The target was a clan AA aspartic protease from Thermoproteota.

Target sequence: MGHVYAPVKLYHGEKSLEVKALVDTGATTLVLPRSVAEELGLRVLGKMDVELADGTVKKVDYSIVEVELSGRRAPVLVAIVERGEVCVGVEALERLGLAVDPATGSIYSTRRFVTRL

Starting nanobody, numbered sequentially along the chain: QVQLVESGGGLVQPGGSLRLSCAASRSLFEIVGLGWYRQAPGKERESVASHSIGGYTYYADSVKGRFTISRDNAKNTVYLQMNSLKPEDTAVYYCTTFDDLLLTFSWGQGTQVTVSS

The predicted pose of the binder on its target:
Amino acid sequence: MGHVYAPVKLYHGEKSLEVKALVDTGATTLVLPRSVAEELGLRVLGKMDVELADGTVKKVDYSIVEVELSGRRAPVLVAIVERGEVCVGVEALERLGLAVDPATGSIYSTRRFVTRL
Amino acid sequence: QVQLVESGGGLVQPGGSLRLSCAASRSLFEIVGLGWYRQAPGKERESVASHSIGGYTYYADSVKGRFTISRDNAKNTVYLQMNSLKPEDTAVYYCTTFDDLLLTFSWGQGTQVTVSS
């Protein structure tokens, strides 16, 4: 599969950062390398389990960051890893009301922000 | 999952004030992803005010100086004081917060604010 990248703005407090993020529908959440999380001043809120491609489970730090993509902005759960690129997973896209067209890699609106009750 | 109930919306004349309340179904630790969003008909949802970790407060430029976010931890309630209301403030207002037990975000059902003569 080809790689799809999108410009993403990240906000925490008065800080913001624009990055090119890999759009990865195989990932669940937003993933940041620790250097990006530290640049934004994100506070680690706890640990979460993530399942790697080989089926092993790893505990990583998590936080919350506000994400803006395609004119949509919302707070999203972020997993913090030691190295790598910023990834936007499916849960982060759903928080924004967005999806990826698998044929073209284009991001499109599927719905408004809808509260789950 | 934490339940959020907004109240305090209504019809108000330009220049008037409203105070929105958002009651949470359980005590939430300090303030993760806490914010107010609004959505006007035909427009995308936008962040109006939020607290970030560490006590930083964000306000959209369109509401700075007119709106104030606050909270009462004893009542598990978040407020949005809206002064000097304008017709362009007409929207459904939503509160949101992170549920640290389920590692997910909750949104309220929304409360309508209408500013007209």

All structures and outcomes here were computed, and none was measured in an assay.

## Round 1: F105H

F105H, in the binder's CDR3, was predicted to bind more weakly than the starting design, which stayed as the template. F105 had rested against the target's I64, P75, V76, L77 and R95, a mostly hydrophobic patch. The histidine variant could not be placed reliably on the target, so its contacts were unknown, but a smaller, more polar ring probably suited that surface poorly.

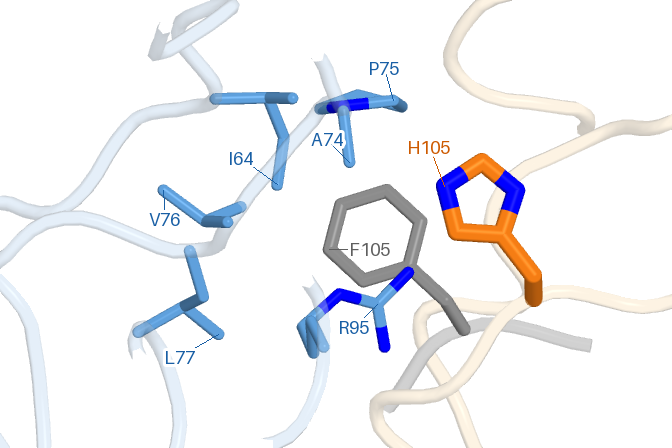
F105H, with the old side chain in gray, the new one in orange and target residues including I64, P75, V76 and L77 in blue. Only one of the repeated predictions is pictured each time, with dashes for its possible hydrogen bonds; the text goes by what most predictions agree on, which may be fewer bonds.

## Round 2: S50V, Y58G, F98P, L103I

S50V and Y58G in CDR2 came with F98P and L103I in CDR3, and the predicted effect was negative. In the template, S50 hydrogen-bonded to target E66, Y58 lay against target R73, F98 covered target Y62, I64 and L77, and L103 also met Y62. No dependable binding mode emerged for the variant, which was dropped. Losing aromatic rings and a hydroxyl could have contributed, though no single edit could be blamed.

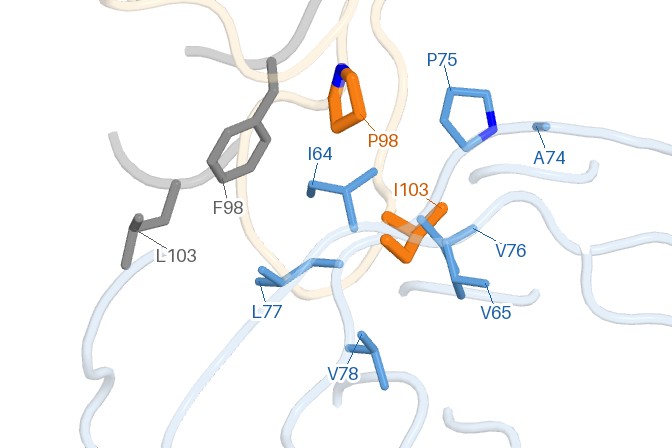
L103I and F98P, laid onto the earlier design's pose, near target I64, P75 and L77.

## Round 3: G33R, Y58D, F105Y

With G33R in CDR1, Y58D in CDR2 and F105Y in CDR3, the nanobody was predicted to bind more weakly, and the template stood. G33 had lacked a stable partner, while Y58 had met target R73 and F105 the hydrophobic patch. An aspartate near R73 might seem attractive, but the variant's placement was too uncertain to show a salt bridge or explain the result.

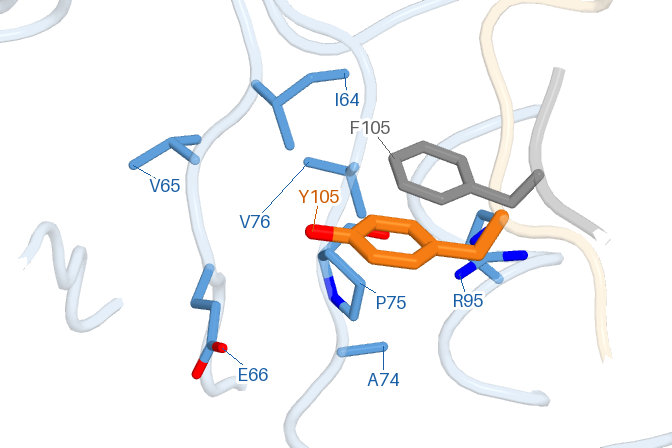
F105Y, overlaid on the earlier pose, beside target I64, P75, V76 and R95.

## Round 4: Y56H, Y58E, T96Q

The predicted effect of Y56H and Y58E in CDR2, plus T96Q in CDR3, was negative, so none was kept. Y56 had leaned on target G13 and Y58 on target R73, while T96 had grazed target P75 and R95. The new complex was not modelled with confidence, leaving lost tyrosine packing as only one possible cause.

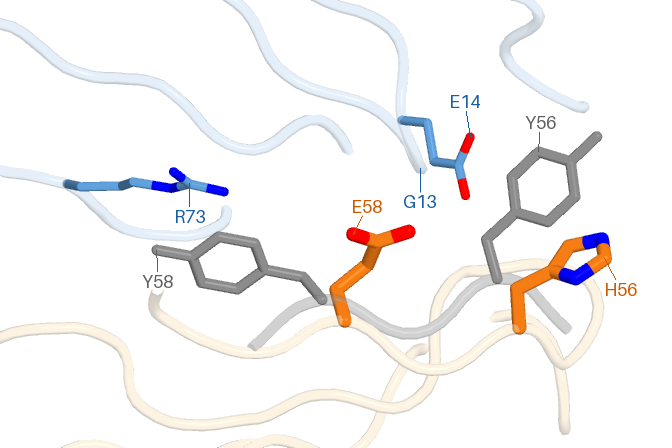
Y56H and Y58E, superimposed on the earlier pose, with target G13, E14 and R73.

## Round 5: G33Y

G33Y alone, in CDR1, was predicted to bind more tightly and became the template. Where glycine had made no lasting contact, tyrosine packed against target I64 and P75 and hydrogen-bonded to target E66. Elsewhere, binder S47 reached target R73, and binder T104 gained a hydrogen bond to target R95. Tyrosine likely suited this spot because its ring could cover nonpolar surface while its hydroxyl could reach a polar neighbour.

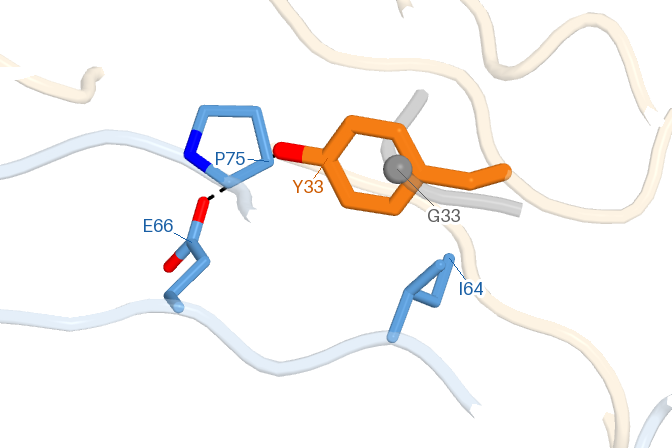
G33Y with target I64, E66 and P75.

## Round 6: S52I, D100R, T104R

Combining S52I in CDR2 with D100R and T104R in CDR3 had a positive predicted effect, and all three entered the template. S52 had only brushed target H12, whereas isoleucine packed against both H12 and target I64. R100 replaced the aspartate's faint contact with target Y62 by a hydrogen bond to the backbone of target L45. R104 gave up the threonine's bond to target R95 and found no steady partner. The gains plausibly outweighed that loss, but the credit could not be divided among the edits.

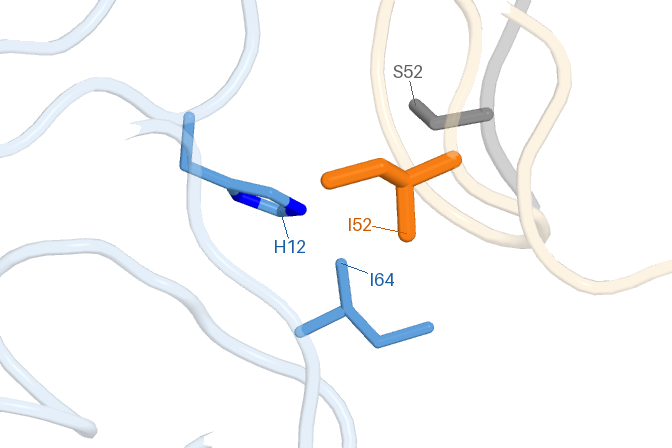
S52I with target H12 and I64.

## Round 7: G55E

The CDR2 edit G55E was predicted to bind more weakly and was not adopted. Glycine had hardly touched target H12, while glutamate hydrogen-bonded to it and formed a salt bridge with target R43. Binder Y56 also gained contact with H12. However, binder I52 lost its packing against target H12 and I64, and binder Y33 its packing against target E66. In this version of the loop, the new polar contacts may have cost more in packing than they returned.

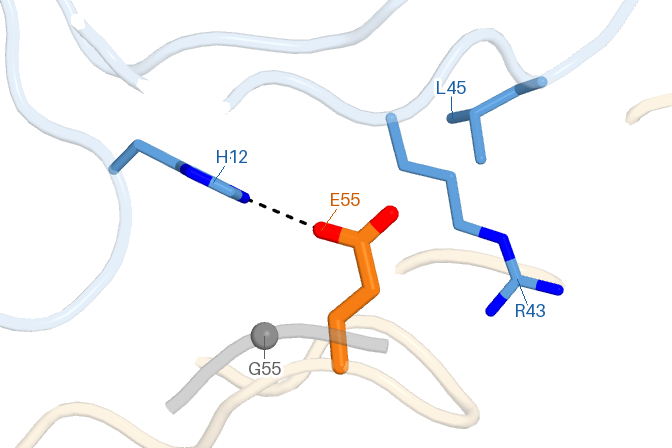
G55E with target H12, R43 and L45.

## Round 8: I53V

I53V, in CDR2, left predicted binding essentially unchanged, and the template kept its isoleucine. I53 had skimmed target R43 and L45, and the shorter valine skimmed only R43. Framework Y37 also lost contact with target A74. The missing methyl group had apparently contributed little at this marginal position.

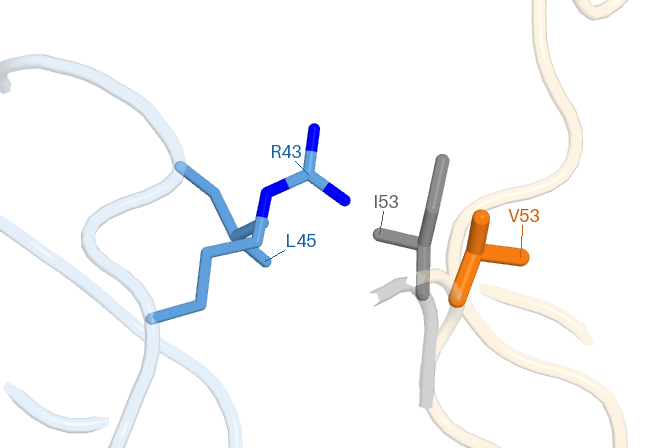
I53V with target R43 and L45.

## Round 9: I53F, R100A, F105W

A variant carrying I53F in CDR2 with R100A and F105W in CDR3 was predicted to bind far more weakly and was discarded. Alanine removed the arginine side chain at a position that had bonded to the backbone of target L45. The other edits added bulk near target R43 and over target I64, P75 and V76. Crowding was conceivable, but there was no trustworthy pose in which to check it.

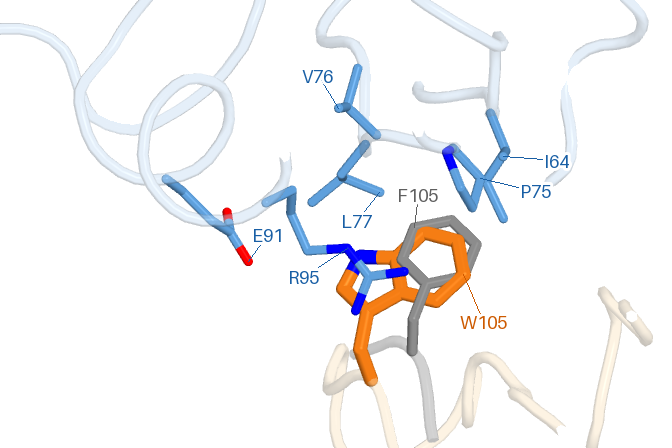
F105W with target residues including I64, P75, V76 and L77.

## Round 10: I53V, G55E, Y56P, L102T

I53V, G55E and Y56P in CDR2, together with L102T in CDR3, gave a design predicted to bind more tightly, and it became the template. E55 again replaced glycine's glancing contact with a hydrogen bond to target H12 and a salt bridge to target R43. V53 and P56 let go of their predecessors' faint contacts, and position 102 had no steady partner before or after.

The surrounding contacts rearranged too. Binder I52 left target H12 and gained target L45, binder Y58 met target E14, and binder S47 hydrogen-bonded to target E66 as Y33 released it. G55E had been unfavourable alone and I53V neutral, so context evidently mattered. Proline might have shaped the loop to accommodate the glutamate, but neither Y56P nor L102T was tested separately.

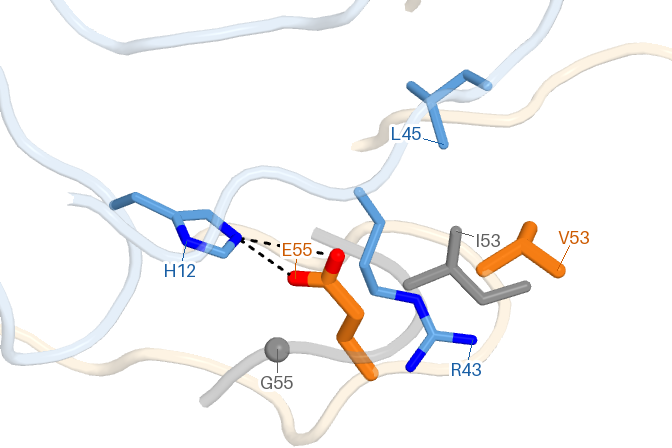
G55E and I53V with target H12, R43 and L45.

## Round 11: F98W

For F98W, in CDR3, the predicted effect was strongly negative, and F98 stayed. Tryptophan contacted the same target residues as phenylalanine: Y62, I64 and L77. Yet binder L103 lost its packing against target Y62 and binder E55 its packing against target R43, while framework E44 gained some against target R72. The larger ring may have pushed other parts of the interface out of place, which would point to a site with little spare room.

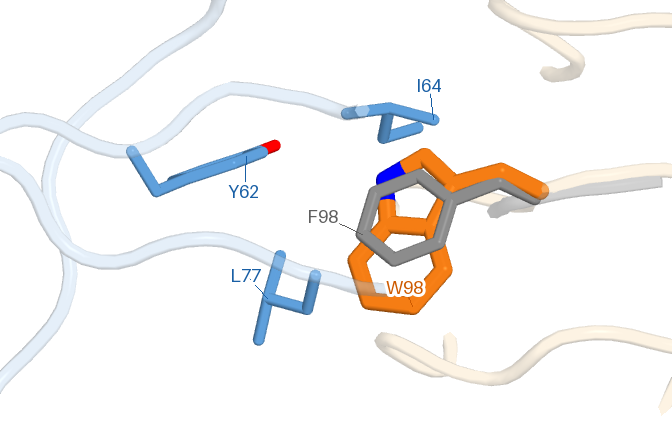
F98W with target Y62, I64 and L77.

## Round 12: Y33H, T96I, R100Y, F105L

Y33H in CDR1 joined T96I, R100Y and F105L in CDR3, and the result was predicted to bind much more weakly, leaving the template in place. Y33 and F105 had both covered target I64 and P75, with F105 extending to target V76 and L77. T96 and R100 had only grazed target P75 and Y62, respectively. Shrinking both aromatics could have uncovered the hydrophobic patch, although the variant had no reliable placement to confirm this.

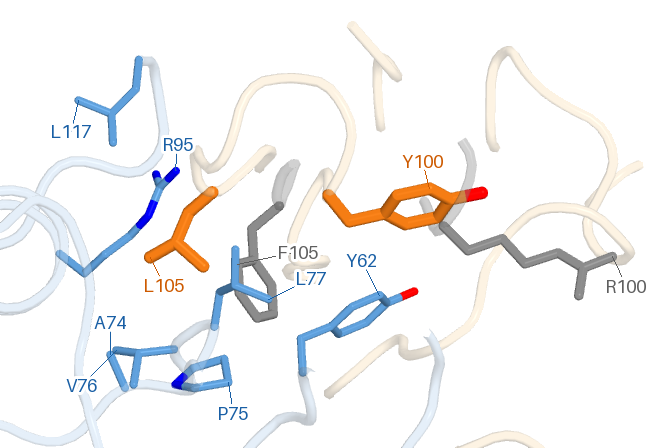
F105L and R100Y, laid onto the earlier pose, near target Y62, P75, V76 and L77.

## Round 13: I52V, G54D, R100L

The set of I52V and G54D in CDR2 and R100L in CDR3 had a negative predicted effect and was not retained. Each new residue kept the old partner: V52 packed against target L45, D54 brushed target R43, and L100 brushed target Y62. Binder Y33 even regained its hydrogen bond to target E66. The contacts did not explain the decline.

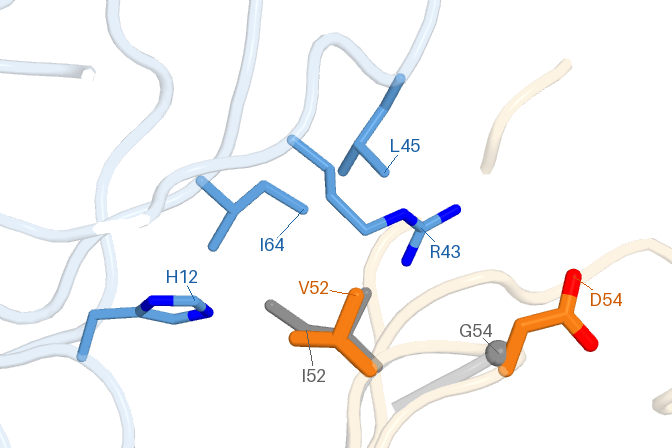
I52V and G54D with target H12, R43, L45 and I64.

## Round 14: V32I

The predicted effect of V32I, in CDR1, was neutral, so the template kept valine. The longer isoleucine turned a light touch on target L45 into fuller packing. That extra hydrophobic contact was apparently too small or too peripheral to matter.

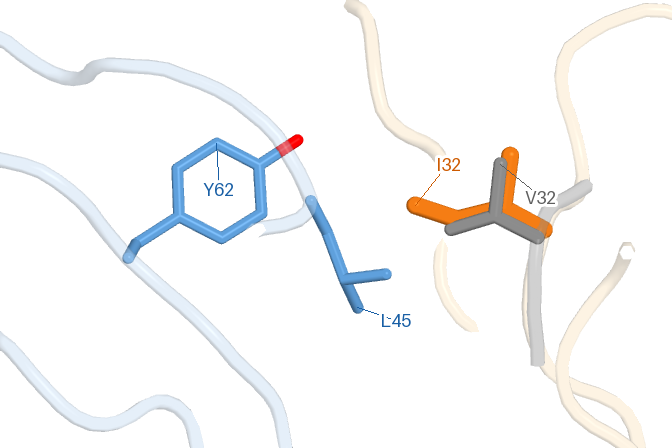
V32I with target L45 and Y62.

## Round 15: E55G, P56Y, Y58F

In CDR2, the reversions E55G and P56Y were combined with Y58F, and the variant was predicted to bind more weakly. G55 lost the hydrogen bond to target H12 and the salt bridge to target R43, and F58 kept target G13 but lost target E14. Binder I52 also came away from target L45.

In return, Y56 settled against target H12 and G13, the backbone of binder G54 bonded to target R43, and binder D61 no longer sat near the like charge of target E14. These gains seemingly fell short of the losses, and the template was unchanged.

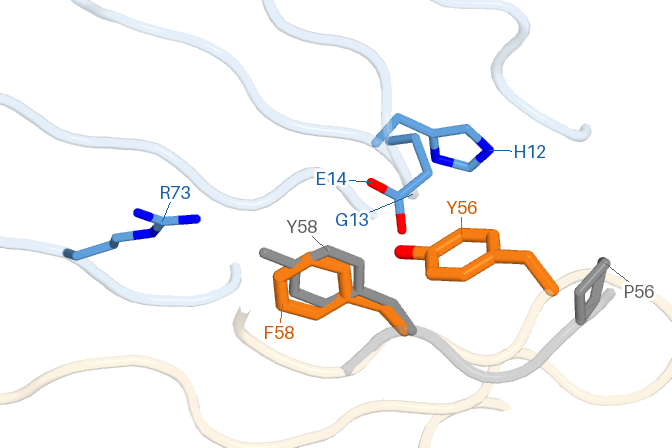
Y58F and P56Y with target H12, G13, E14 and R73.

## Round 16: F29L, I52F, V53G, E55G

F29L in CDR1, with I52F, V53G and E55G in CDR2, was predicted to bind about as tightly as the template, which was retained. The nanobody shifted on the target. F52 packed against target H12, I64 and V65 in place of L45, while position 29 remained out of contact. E55's polar contacts disappeared, but target R43 now hydrogen-bonded to the backbone of binder G53 and formed a salt bridge with binder E30. Target E66 switched from binder S47 back to Y33. Different binder residues appeared able to satisfy the same target groups about equally well.

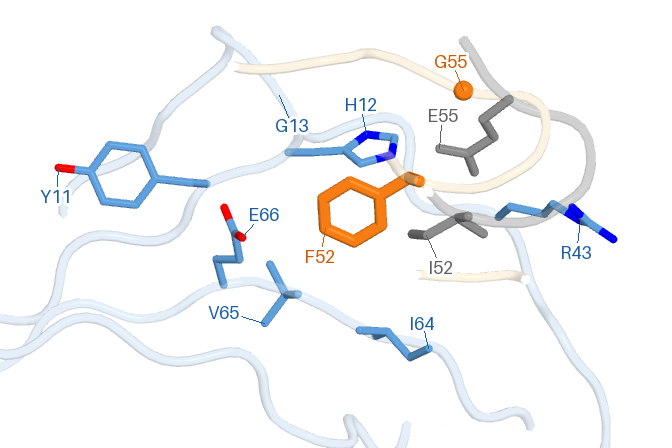
I52F and E55G with target residues including H12, R43, I64 and V65.

## Round 17: I52R, Y58T, F98Y, F105W

Pairing I52R and Y58T in CDR2 with F98Y and F105W in CDR3 had a strongly negative predicted effect, and the edits were dropped. R52 left target L45, met target H12 and hydrogen-bonded to target S63 and the I64 backbone. T58 kept target G13 but lost E14. Y98 and W105 retained the old partners, with W105 adding target R95, and binder R100 bonded to the target L45 backbone again. Binder L103, however, lost target Y62, as it had with F98W. That echo suggested crowding by the larger rings, though the edits were not separated.

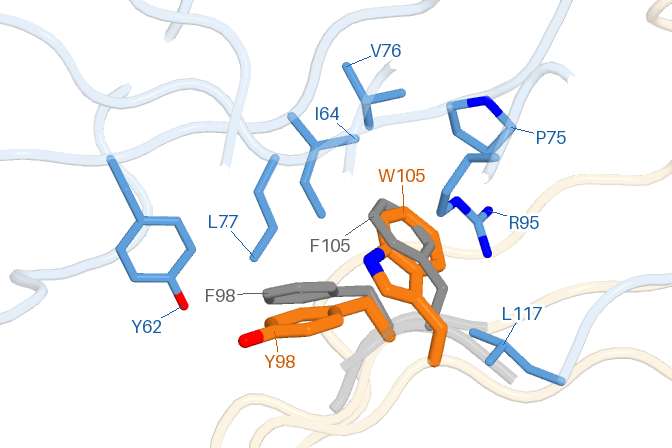
F105W and F98Y with target residues including Y62, I64, P75, L77 and R95.

## The best design and what the target wanted

The best design came from round 10 and carried G33Y, S52I, I53V, G55E, Y56P, D100R, L102T and T104R. It was predicted to bind far more tightly than the start, with moderate confidence in the modelled interface.

Final sequence: QVQLVESGGGLVQPGGSLRLSCAASRSLFEIVYLGWYRQAPGKERESVASHIVGEPTYYADSVKGRFTISRDNAKNTVYLQMNSLKPEDTAVYYCTTFDRLTLRFSWGQGTQVTVSS

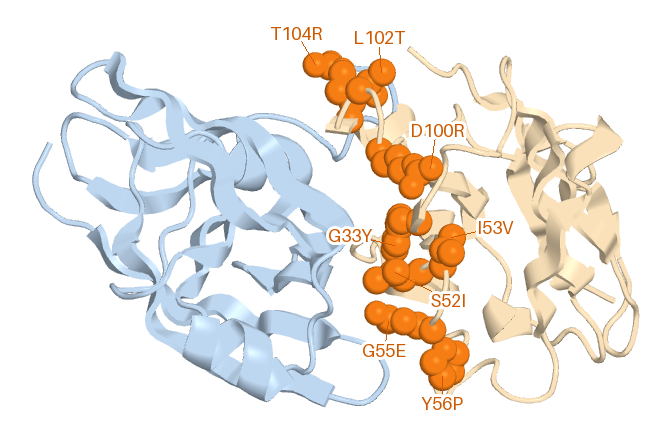
The whole final complex, with the target in pale blue, the binder in pale orange and side chains that differ from the start as orange spheres.

The predictions favoured well-fitted aromatic cover over the target's strand residues Y62, I64, P75, V76 and L77. That meant phenylalanine at binder positions 98 and 105, supported by L103 against target M48 and Y62, and tyrosine at binder position 33, the only edit that helped on its own. Framework Y37 and W107 added packing around target P75.

Around that core, the predictions favoured polar partners for the target's charged residues. Binder Y37 and S47 bonded to target E66, binder E44 paired with target R72, and binder K64 with target E14. In CDR2, the preferred arrangement had a sizeable hydrophobic residue at 52, tyrosine at 58, and a partner for target H12 and R43. E55 filled that role alongside V53 and P56, but it was unfavourable alone and replaceable in a shifted pose.

The main thing to avoid was changing the size or polarity of binder F98 or F105. Every variant that altered either was predicted to bind more weakly, including the single edits F98W and F105H. Replacing binder Y58 also always accompanied weaker predicted binding, although it was never tested alone. A new salt bridge or extra packing did not guarantee a predicted gain, especially when neighbouring contacts were lost along the way.